Scientist: The target is a CinA family protein from Mycolicibacterium, possibly just one domain of it, and the binder is a minibinder.
Target sequence: MDDPLVSDDARALVADLTVRGQTVATAESLTAGLLAATLAVGARQRCGATWGVGLTGVAGPEPHGGHPVGTVFLGVAGPVDTDVVRLVLEGTRWDIRVSAVHAAITGLRRFIGQH
Starting binder sequence: QDNIEAIFLLSLDLLEALEEAADEGEEEIKKIAEKYFKKMSKLSKNVFPVVEFESSEGGKIIEVVNLKNGKIKVEVKKGEEEEEQ

A model of the two together, with the target as the first chain:
């Protein structure tokens, strides 16, 4: 399986952060749940970063709390606002992980652009 | 050349390594984390990873934080809110 270059969004995100003099705390947890916003806020605070982004539930195909297999929660946090996005991702464990990473980058870029 | 995608993927590799080493103690956790965070810092100076994993016996959450000053903090949290008497 080819490893696609996700990276125009990732390169643009990093370029934007660099121009702005801003930083990101990333937080990842194998634990599933609705704590993604808390994870993002906590990472931002602990690292003293401008933005936080959190992923929960990337552990794989284990339904819990009524969520479909492949459910991942993405949290984003800035100086003022937070947001949570629920993702239902498909494929192997590796596919889900790669898709979650891509979604986190795209989601954070969108969040930063709105603020 | 910053590569935030690689940082996320290395954080997942770190989580797996730390789950295997969860019983080794704080110093071994820091040693493993330093190895991965050093690789990540070469990929970006603007991204600060945190990883969180459950202890091998369950019931505790271990959080590993890469701080701005280059220090690594390991913090043990309870897995659920149990009220102490």
């Amino acid at each position: 399986m080819d490893d696609p270059l996700v990276s125009d969004d990732a390169r643009a995100l990093v370029a934007d952060l660099t121009v702005r003099g801003q930083t990101v705390a990333t937080a990842e947890s194998l634990t599933a749940g609705l704590l993604a916003a808390t994870l993002a806020v906590g990472a931002r605070q602990r690292c003293g970063a401008t933005w936080g982004v959190g992923l929960t539930g990337v552990a794989g195909p284990e339904p819990h709390g009524g969520h479909p297999v492949g459910t991942v929660f993405l949290g984003v946090a800035g100086p003022v606002d937070t947001d949570v996005v629920r993702l239902v991702l498909e494929g192997t464990r590796w596919d889900i992980r790669v898709s979650a990473v891509h979604a986190a980058i795209t989601g954070l870029r969108r969040f930063i652009g709105q603020h | 050349q910053d590569n935030i995608e690689a940082i996320f993927l290395l954080s997942l590799d770190l989580l797996e390594a730390l789950e295997e080493a969860a019983d080794e103690g704080e110093e071994e956790i820091k040693k493993i984390a330093e190895k991965y965070f050093k690789k990540m810092s070469k990929l970006s100076k603007n991204v600060f990873p945190v990883v969180e994993f459950e202890s091998s016996e369950g019931g505790k959450i271990i959080e590993v934080v890469n701080l701005k000053n280059g220090k690594i903090k390991v913090e043990v949290k309870k897995g659920e809110e149990e009220e102490e008497q």
The structures are computed, and so is every call on whether a change strengthens, weakens or preserves binding; nothing here is measured. If we make V47Q, do we lose affinity?

Colleague: Yes, predicted affinity falls. Val47 is on the binder's first strand, between two residues whose backbones pair with the target, and it lightly touches the target's Val24 and Thr26. With Gln47 the model no longer settles on a reliable bound arrangement. A likely reason is that a polar side chain suits the spot beside Val24 less well than a small greasy one. The working design keeps Val47.

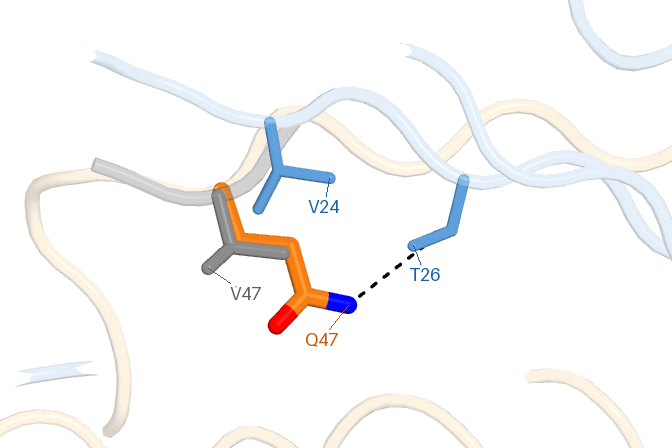
Close-up of V47Q with the target's Val24 and Thr26; the old side chain is gray, the new one orange and the target's residues blue. Throughout, dashed lines are the polar contacts of just the one model drawn; the description keeps to bonds found in a majority of the models.

Scientist: So if I introduce I4V/V50R/L67A, does binding go down?

Colleague: Yes, it is predicted to drop a long way, and no trustworthy pose comes out. In the working design, Ile4 on the first helix nestles among the target's Ala10, Leu13, Val14 and Ile105. Val50, mid-strand, pairs through its backbone with Thr26 and Glu28 while its side chain rests on Ala27 and Ala43. Leu67, on the second strand, only grazes Arg46. The bulky, charged arginine facing small alanines is a plausible culprit, but the three substitutions come together, so none can be blamed. All three are dropped.

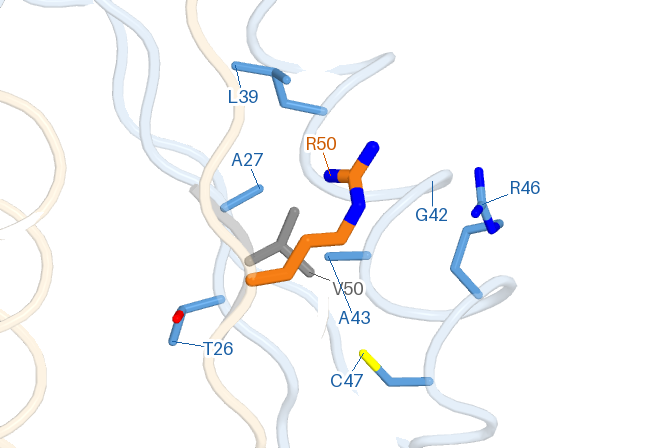
Close-up of V50R with the target's Thr26, Ala27, Leu39, Gly42, Ala43, Arg46 and Cys47.

Scientist: How does N66S alter the way the binder recognises the target?

Colleague: Recognition is predicted to stay about the same. Asn66 is on the second strand and makes only slight contact with the target's Cys47; Ser66 does likewise. Swapping one small polar residue for another probably matters little where the target is hardly touched. With nothing gained, the working design keeps Asn66.

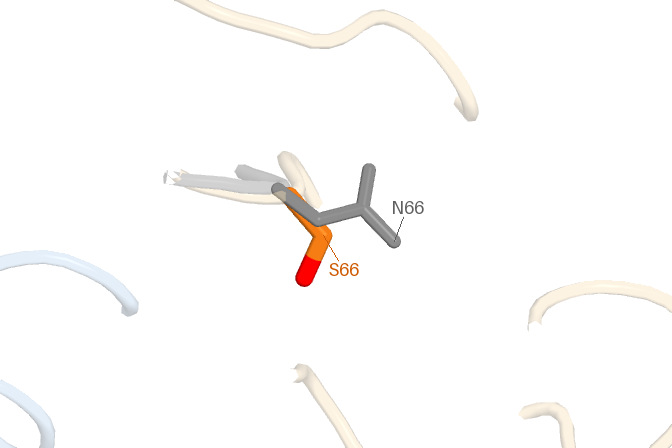
Close-up of N66S, with no target residue close enough to be drawn.

Scientist: Would you be able to tell me whether E19F damages the interface between this binder and the target?

Colleague: No, binding likely holds at about the same level. Glu19, towards the end of the first helix, lies against the target's Leu30, and Phe19 covers the same leucine. Glu52 also picks up contact with Leu39. An aromatic ring ought to suit a leucine, yet the prediction shows no clear benefit, perhaps because the glutamate already covers it. Glu19 stays.

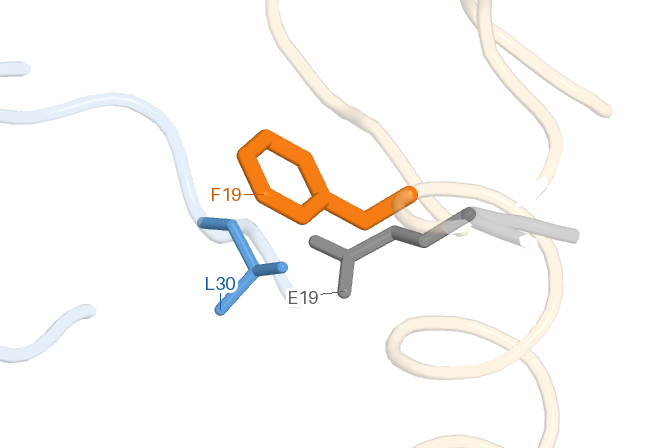
Close-up of E19F with the target's Leu30.

Scientist: True or false: S11Q/N46L/F53N would boost the binder's affinity for the target.

Colleague: False; predicted affinity goes down sharply, and the model finds no dependable pose. Ser11, on the first helix, just brushes the target's Glu28. Asn46, in the loop before the first strand, rests on Thr23 and pairs backbone to backbone with Val24. Phe53, on that strand, has no steady contact with the target. A large aromatic residue that isn't touching the target may be supporting the binder's own fold, which would make F53N a suspect, but this variant can't isolate it. None of the three is kept.

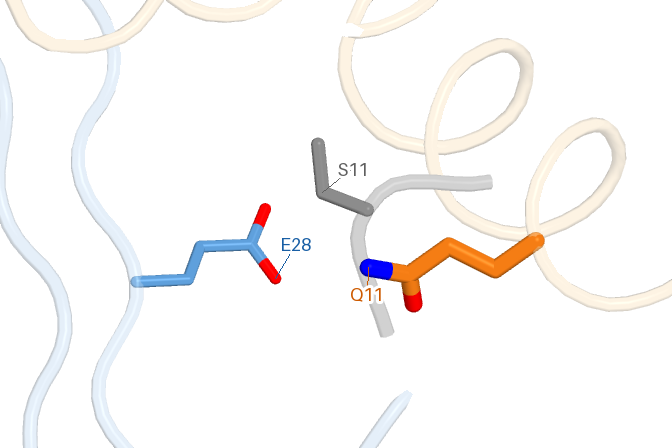
Close-up of S11Q with the target's Glu28, the variant laid onto the earlier design's pose.

Scientist: Characterise the effect of I4A on binding to the target.

Colleague: Unfavourable: binding is predicted to suffer. This time position 4 is tested alone. Ile4 fills a greasy pocket formed by the target's Ala10, Leu13, Val14 and Ile105, and with Ala4 the model loses its confident pose. Alanine is probably too small to fill the space. Ile4 remains.

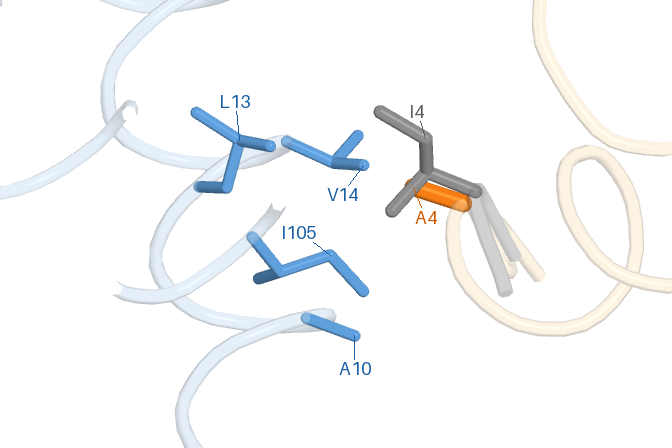
Close-up of I4A with the target's Ala10, Leu13, Val14 and Ile105.

Scientist: If we make F8M, do we lose affinity?

Colleague: No, we are predicted to gain it. Phe8, one helical turn after Ile4, sits against the target's Thr26, Glu28, Val53, Leu55, Val101 and Ala104. Met8 holds all of those except Val53. Elsewhere, Glu52 gains contact with Leu39 and Ile4 loses Ala10. Methionine is greasy and flexible, so it may fit this mixed surface more easily than a rigid ring, though the contacts alone don't show why it is better. The working design now carries F8M.

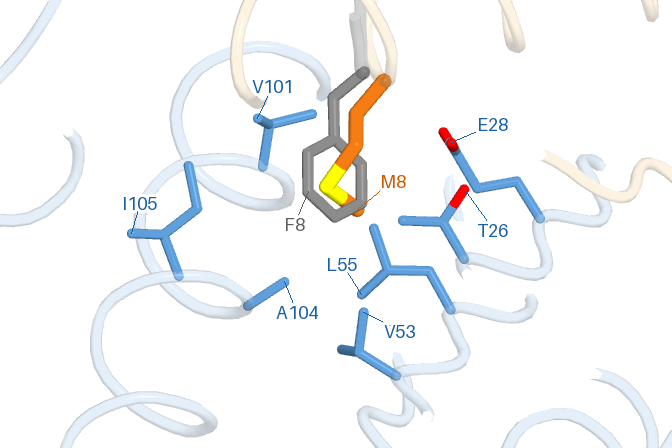
Close-up of F8M with the target's Thr26, Glu28, Val53, Leu55, Val101, Ala104 and Ile105.

Scientist: So if I introduce I4M, does binding go down?

Colleague: Yes, it is predicted to drop. Met4 still touches the target's Leu13 and Ile105 and even adds Val24. Asn46 gains hydrogen bonds to Thr18 and to the backbone of Gln22, but loses its packing on Thr23. Asn3 gives up a hydrogen bond to Asp3 of the target, and Glu5 loses Ala10. The contacts don't settle the matter; the longer side chain may simply fit the pocket less well than isoleucine. Ile4 stays.

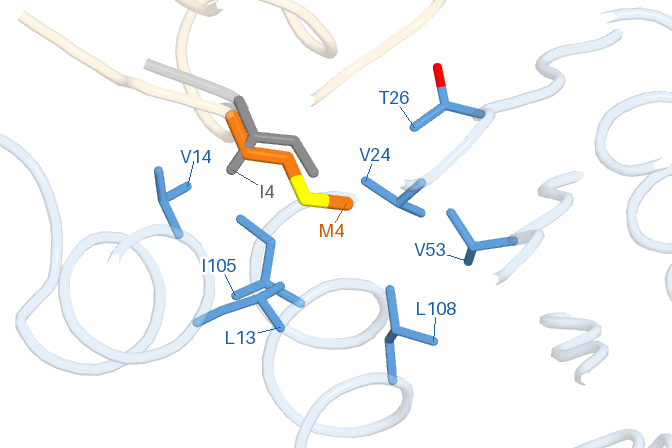
Close-up of I4M with the target's Leu13, Val14, Val24, Thr26, Val53, Ile105 and Leu108.

Scientist: How does E63W alter the way the binder recognises the target?

Colleague: Recognition is predicted to improve. Glu63, on the second strand, forms a salt bridge with the target's Arg46. Trp63 gives that up but lies across Leu39, Gly42 and Arg46. Ile4 also touches Ala10, Val14 and Thr26 again, while a few contacts of Asn3, Glu5 and Asn46 disappear. The likely gain is a broad aromatic surface that covers greasy residues and can still rest against an arginine. The working design now has F8M and E63W.

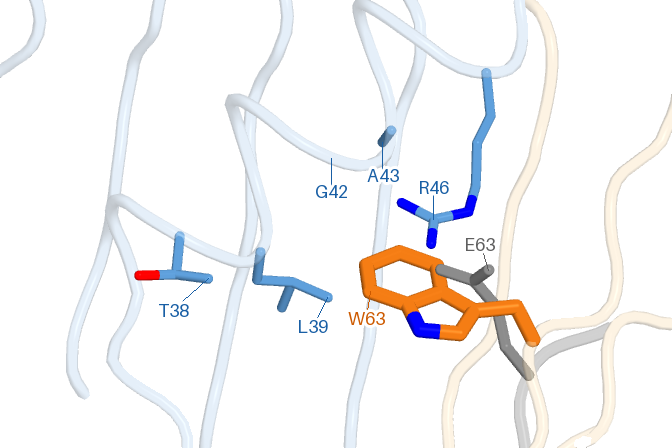
Close-up of E63W with the target's Thr38, Leu39, Gly42, Ala43 and Arg46.

Scientist: Would you be able to tell me whether N3D/E16R/E75P damages the interface between this binder and the target?

Colleague: Yes, binding likely suffers. Asn3, near the start of the chain, loses its contact with the target's Val6 when it becomes aspartate. Glu16 on the first helix bridges Arg93 and Arg97; Arg16 instead puts like charge beside Arg97. Glu75 on the third strand has a salt bridge with Arg46, and Pro75 hardly reaches it. Losing negative charge opposite arginines is a reasonable explanation, but the shares of the three substitutions can't be separated. The working design is unchanged.

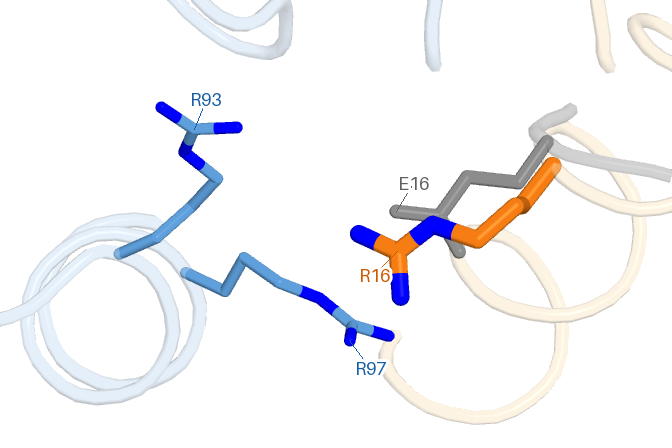
Close-up of E16R with the target's Arg93 and Arg97.

Scientist: True or false: L12E/V50F/E52M would boost the binder's affinity for the target.

Colleague: False; predicted affinity goes down by a large margin. Leu12 on the helix covers the target's Glu28 and Arg97. Glu12 gains a salt bridge with Arg97 but brings like charge up to Glu28, and Glu16 loses its own bridge to Arg97. Phe50 keeps the strand's backbone pairing and spreads onto Arg46 and Cys47. Met52 reaches Leu39, but the side-chain hydrogen bonds of Glu52 to Ser29 and Thr31 are gone, as is its backbone pairing with Leu30. Those lost polar links may weigh heavily, though no single substitution is isolated. None is carried forward.

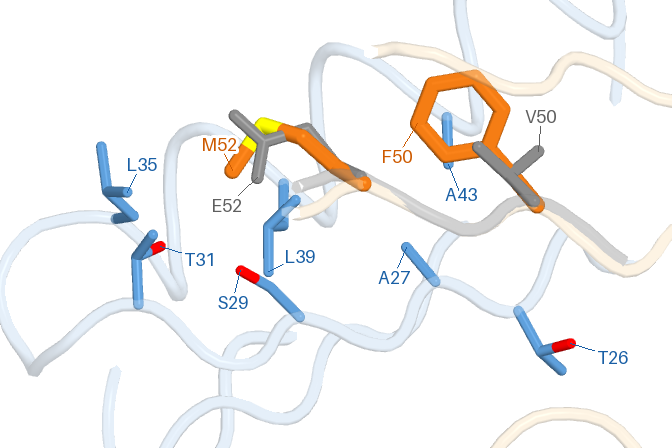
Close-up of V50F and E52M with the target's Thr26, Ala27, Ser29, Thr31, Leu35, Leu39 and Ala43.

Scientist: Characterise the effect of S11E on binding to the target.

Colleague: Neutral: binding is predicted to be about unaltered. Ser11 now rests on the target's Glu28. Glu11 adds a hydrogen bond to Thr26, but its negative charge also sits close to Glu28. Val47 touches Val24 and Thr26 more firmly. Perhaps the new hydrogen bond and the charge repulsion roughly cancel. Ser11 stays in the working design.

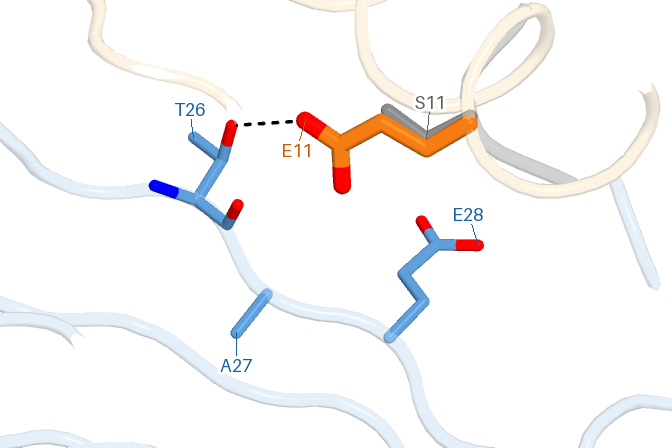
Close-up of S11E with the target's Thr26, Ala27 and Glu28.

Scientist: If we make D13E, do we lose affinity?

Colleague: No, predicted affinity is kept at about the same level. Asp13 on the helix forms a salt bridge with the target's Arg97, whereas Glu13 has no steady contact with the target. Meanwhile Glu16 packs against Arg97, and Glu5 gains Ile105. With another acidic residue close to the same arginine, losing this bridge may be affordable. Asp13 is retained.

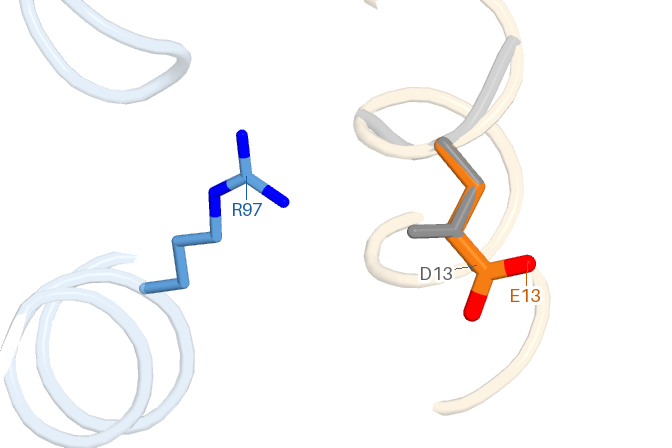
Close-up of D13E with the target's Arg97.

Scientist: So if I introduce S11H/E54N/K77E, does binding go down?

Colleague: Yes, it is predicted to drop heavily, even though some new contacts look attractive. His11 hydrogen-bonds to the target's Thr26 and packs on Ala27 and Glu28. Glu77, on the third strand, makes a salt bridge with Arg46, where Lys77 had put like charge. Against that, residue 54 on the first strand loses its backbone hydrogen bond to Thr31, Asp13 loses its bridge to Arg97, and Leu9 no longer packs on Arg97. These losses may contribute, but they don't fully explain so large a fall, and the three substitutions can't be told apart. All are dropped.

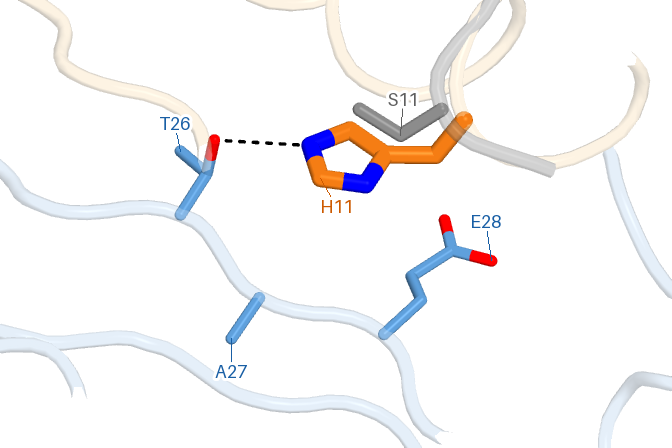
Close-up of S11H with the target's Thr26, Ala27 and Glu28.

Scientist: How does E75R alter the way the binder recognises the target?

Colleague: Recognition is predicted to worsen, and here position 75 is tested alone. Glu75's salt bridge with the target's Arg46 vanishes, and Arg75 finds no steady partner on the target. Glu52 also loses its hydrogen bond to Ser29 and its backbone pairing with Leu30, despite small gains along the strand. The simplest reading is charge: an arginine has no reason to approach another arginine. Glu75 stays.

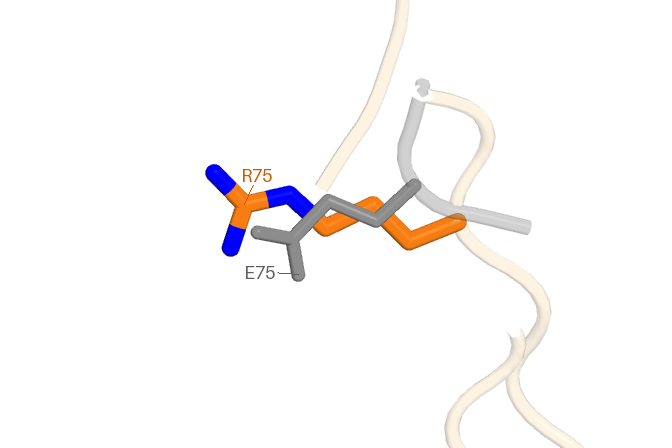
Close-up of E75R, the old binder laid onto the new pose, with no target residue close enough to be drawn.

Scientist: Would you be able to tell me whether S11Q/L12F/N46L damages the interface between this binder and the target?

Colleague: No, it likely benefits binding. Gln11 hydrogen-bonds to both the side chain and the backbone of the target's Thr26 and still packs on Glu28. Phe12 keeps Leu12's contacts with Glu28 and Arg97, and its backbone hydrogen-bonds to Glu28. Leu46 gives up Asn46's hydrogen bond to Thr18 but keeps the backbone pairing with Val24. Val47 gains Val24 and Thr26, while Ile4 loses Val14 and Thr26. Gln11, long enough to bond with Thr26 and uncharged beside Glu28, may help, but the credit can't be divided. S11Q and N46L also appear in the earlier failure with F53N, which adds to the suspicion about F53N without proving it, since the rest of the design differs too. The working design now carries F8M/S11Q/L12F/N46L/E63W.

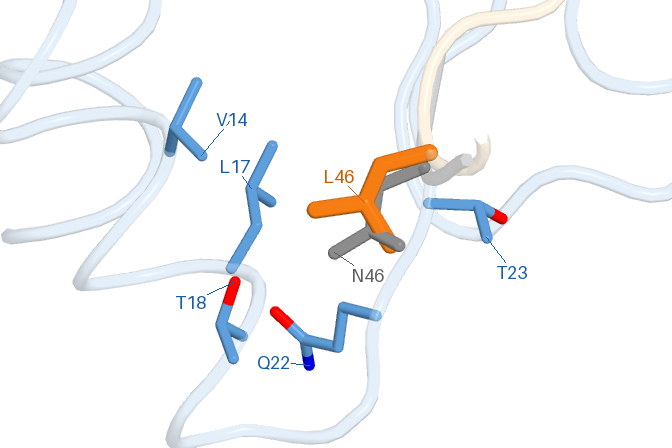
Close-up of N46L with the target's Val14, Leu17, Thr18, Gln22 and Thr23.

Scientist: True or false: N3V/E16P/E75D would boost the binder's affinity for the target.

Colleague: False; predicted affinity goes down by a wide margin, with no pose to rely on. Asn3 packs on the target's Val6, Glu16 bridges Arg93 and Arg97, and Glu75 bridges Arg46. Proline tends to disrupt helices, so E16P could cost both the helix and the charge it presents. Asp75 keeps its charge but is shorter. This variant doesn't separate their effects, and none is adopted.

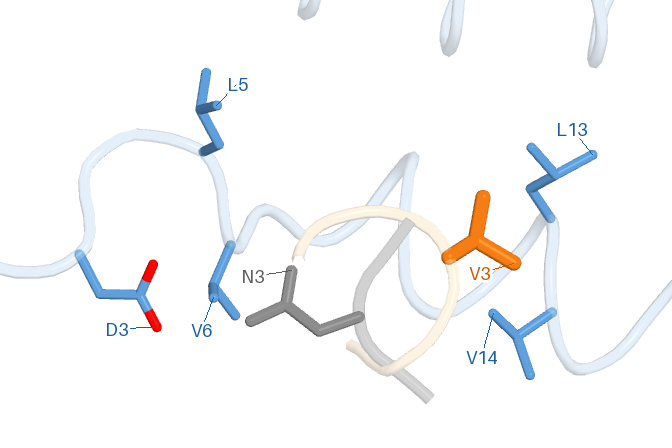
Close-up of N3V with the target's Asp3, Leu5, Val6, Leu13 and Val14.

Scientist: Characterise the effect of M8F/Q11S/W63E on binding to the target. It puts the starting residues back at three positions.

Colleague: Unfavourable: binding is predicted to suffer badly. Phe8 regains the target's Val53, and Glu63 regains its salt bridge with Arg46. However, Ser11 loses the hydrogen bonds to Thr26, and Glu63 no longer covers Leu39 and Gly42. Leu9 also loses Arg97 and Val98. The loss of both polar and greasy contacts fits the fall, though the shares remain unknown. Met8, Gln11 and Trp63 stay.

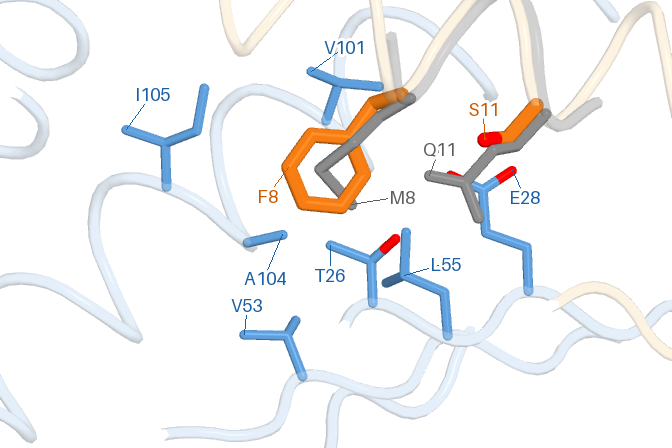
Close-up of M8F and Q11S with the target's Thr26, Glu28, Val53, Leu55, Val101, Ala104 and Ile105.

Scientist: If we make W63E, do we lose affinity?

Colleague: Yes, predicted affinity falls. With this substitution alone, Glu63 recovers the salt bridge with the target's Arg46 but leaves Leu39 and Gly42 uncovered. Glu52 loses a backbone hydrogen bond to Ser29, and Ile61 gains contact with Thr31. It mirrors E63W: the broad aromatic seems worth more here than one more acidic partner for Arg46, which Glu75 already engages. Trp63 stays.

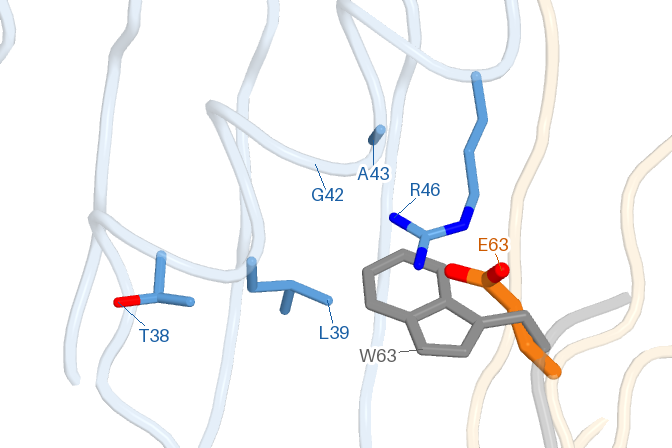
Close-up of W63E with the target's Thr38, Leu39, Gly42, Ala43 and Arg46.

Scientist: Which design is best overall, then?

Colleague: The one carrying F8M/S11Q/L12F/N46L/E63W. It is predicted to bind far better than the starting design, and its modelled interface is confident.
Final binder sequence: QDNIEAIMLLQFDLLEALEEAADEGEEEIKKIAEKYFKKMSKLSKLVFPVVEFESSEGGKIIWVVNLKNGKIKVEVKKGEEEEEQ

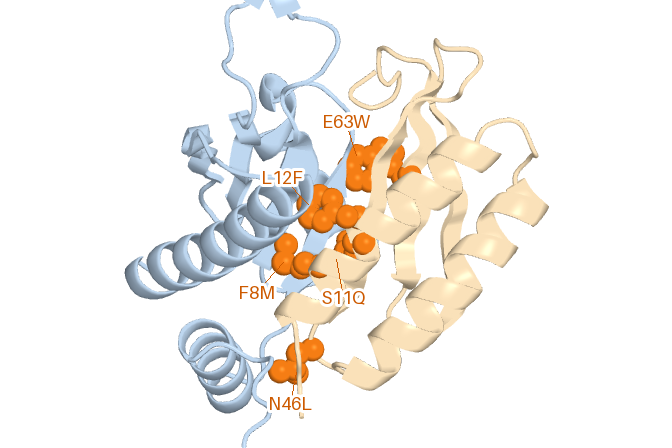
The whole final complex, with the target in pale blue, the binder in pale orange and the side chains that differ from the start as orange spheres.

Scientist: What does this target want from a binder?

Colleague: The predictions favour a greasy helix face, a well-paired strand and acidic residues opposite the target's arginines.

On the helix, position 4 wants isoleucine: alanine and methionine each do worse alone. Position 8 favours methionine over phenylalanine. Position 12 accepts leucine or phenylalanine, while glutamate there appears only in a failed combination. Position 11 looks best as an uncharged polar residue that can reach Thr26; glutamine is in the best design, but its own share is untested.

On the first strand, keep the backbone pairing with Val24, Thr26 and Glu28, and keep valine at 47, since glutamine does worse. Valine at 50 and glutamate at 52 are sensible to keep, although their replacements are tested only in groups. Position 63 has the clearest lesson: tryptophan beats glutamate in both directions, covering Leu39, Gly42 and Arg46.

For charge, keep glutamate at 75, where arginine does worse alone, and at 16, where the evidence comes only from combinations. Position 13 is more forgiving, as aspartate and glutamate rank about the same. Avoid adding positive charge near Arg46, Arg93 or Arg97, and avoid proline within the helix. Don't assume that every new salt bridge helps, either: glutamate at 63 makes one and still loses to tryptophan.

Positions 19 and 66 tolerate the changes tried, so they offer room for other needs. Phe53 is best left alone until F53N is tested by itself.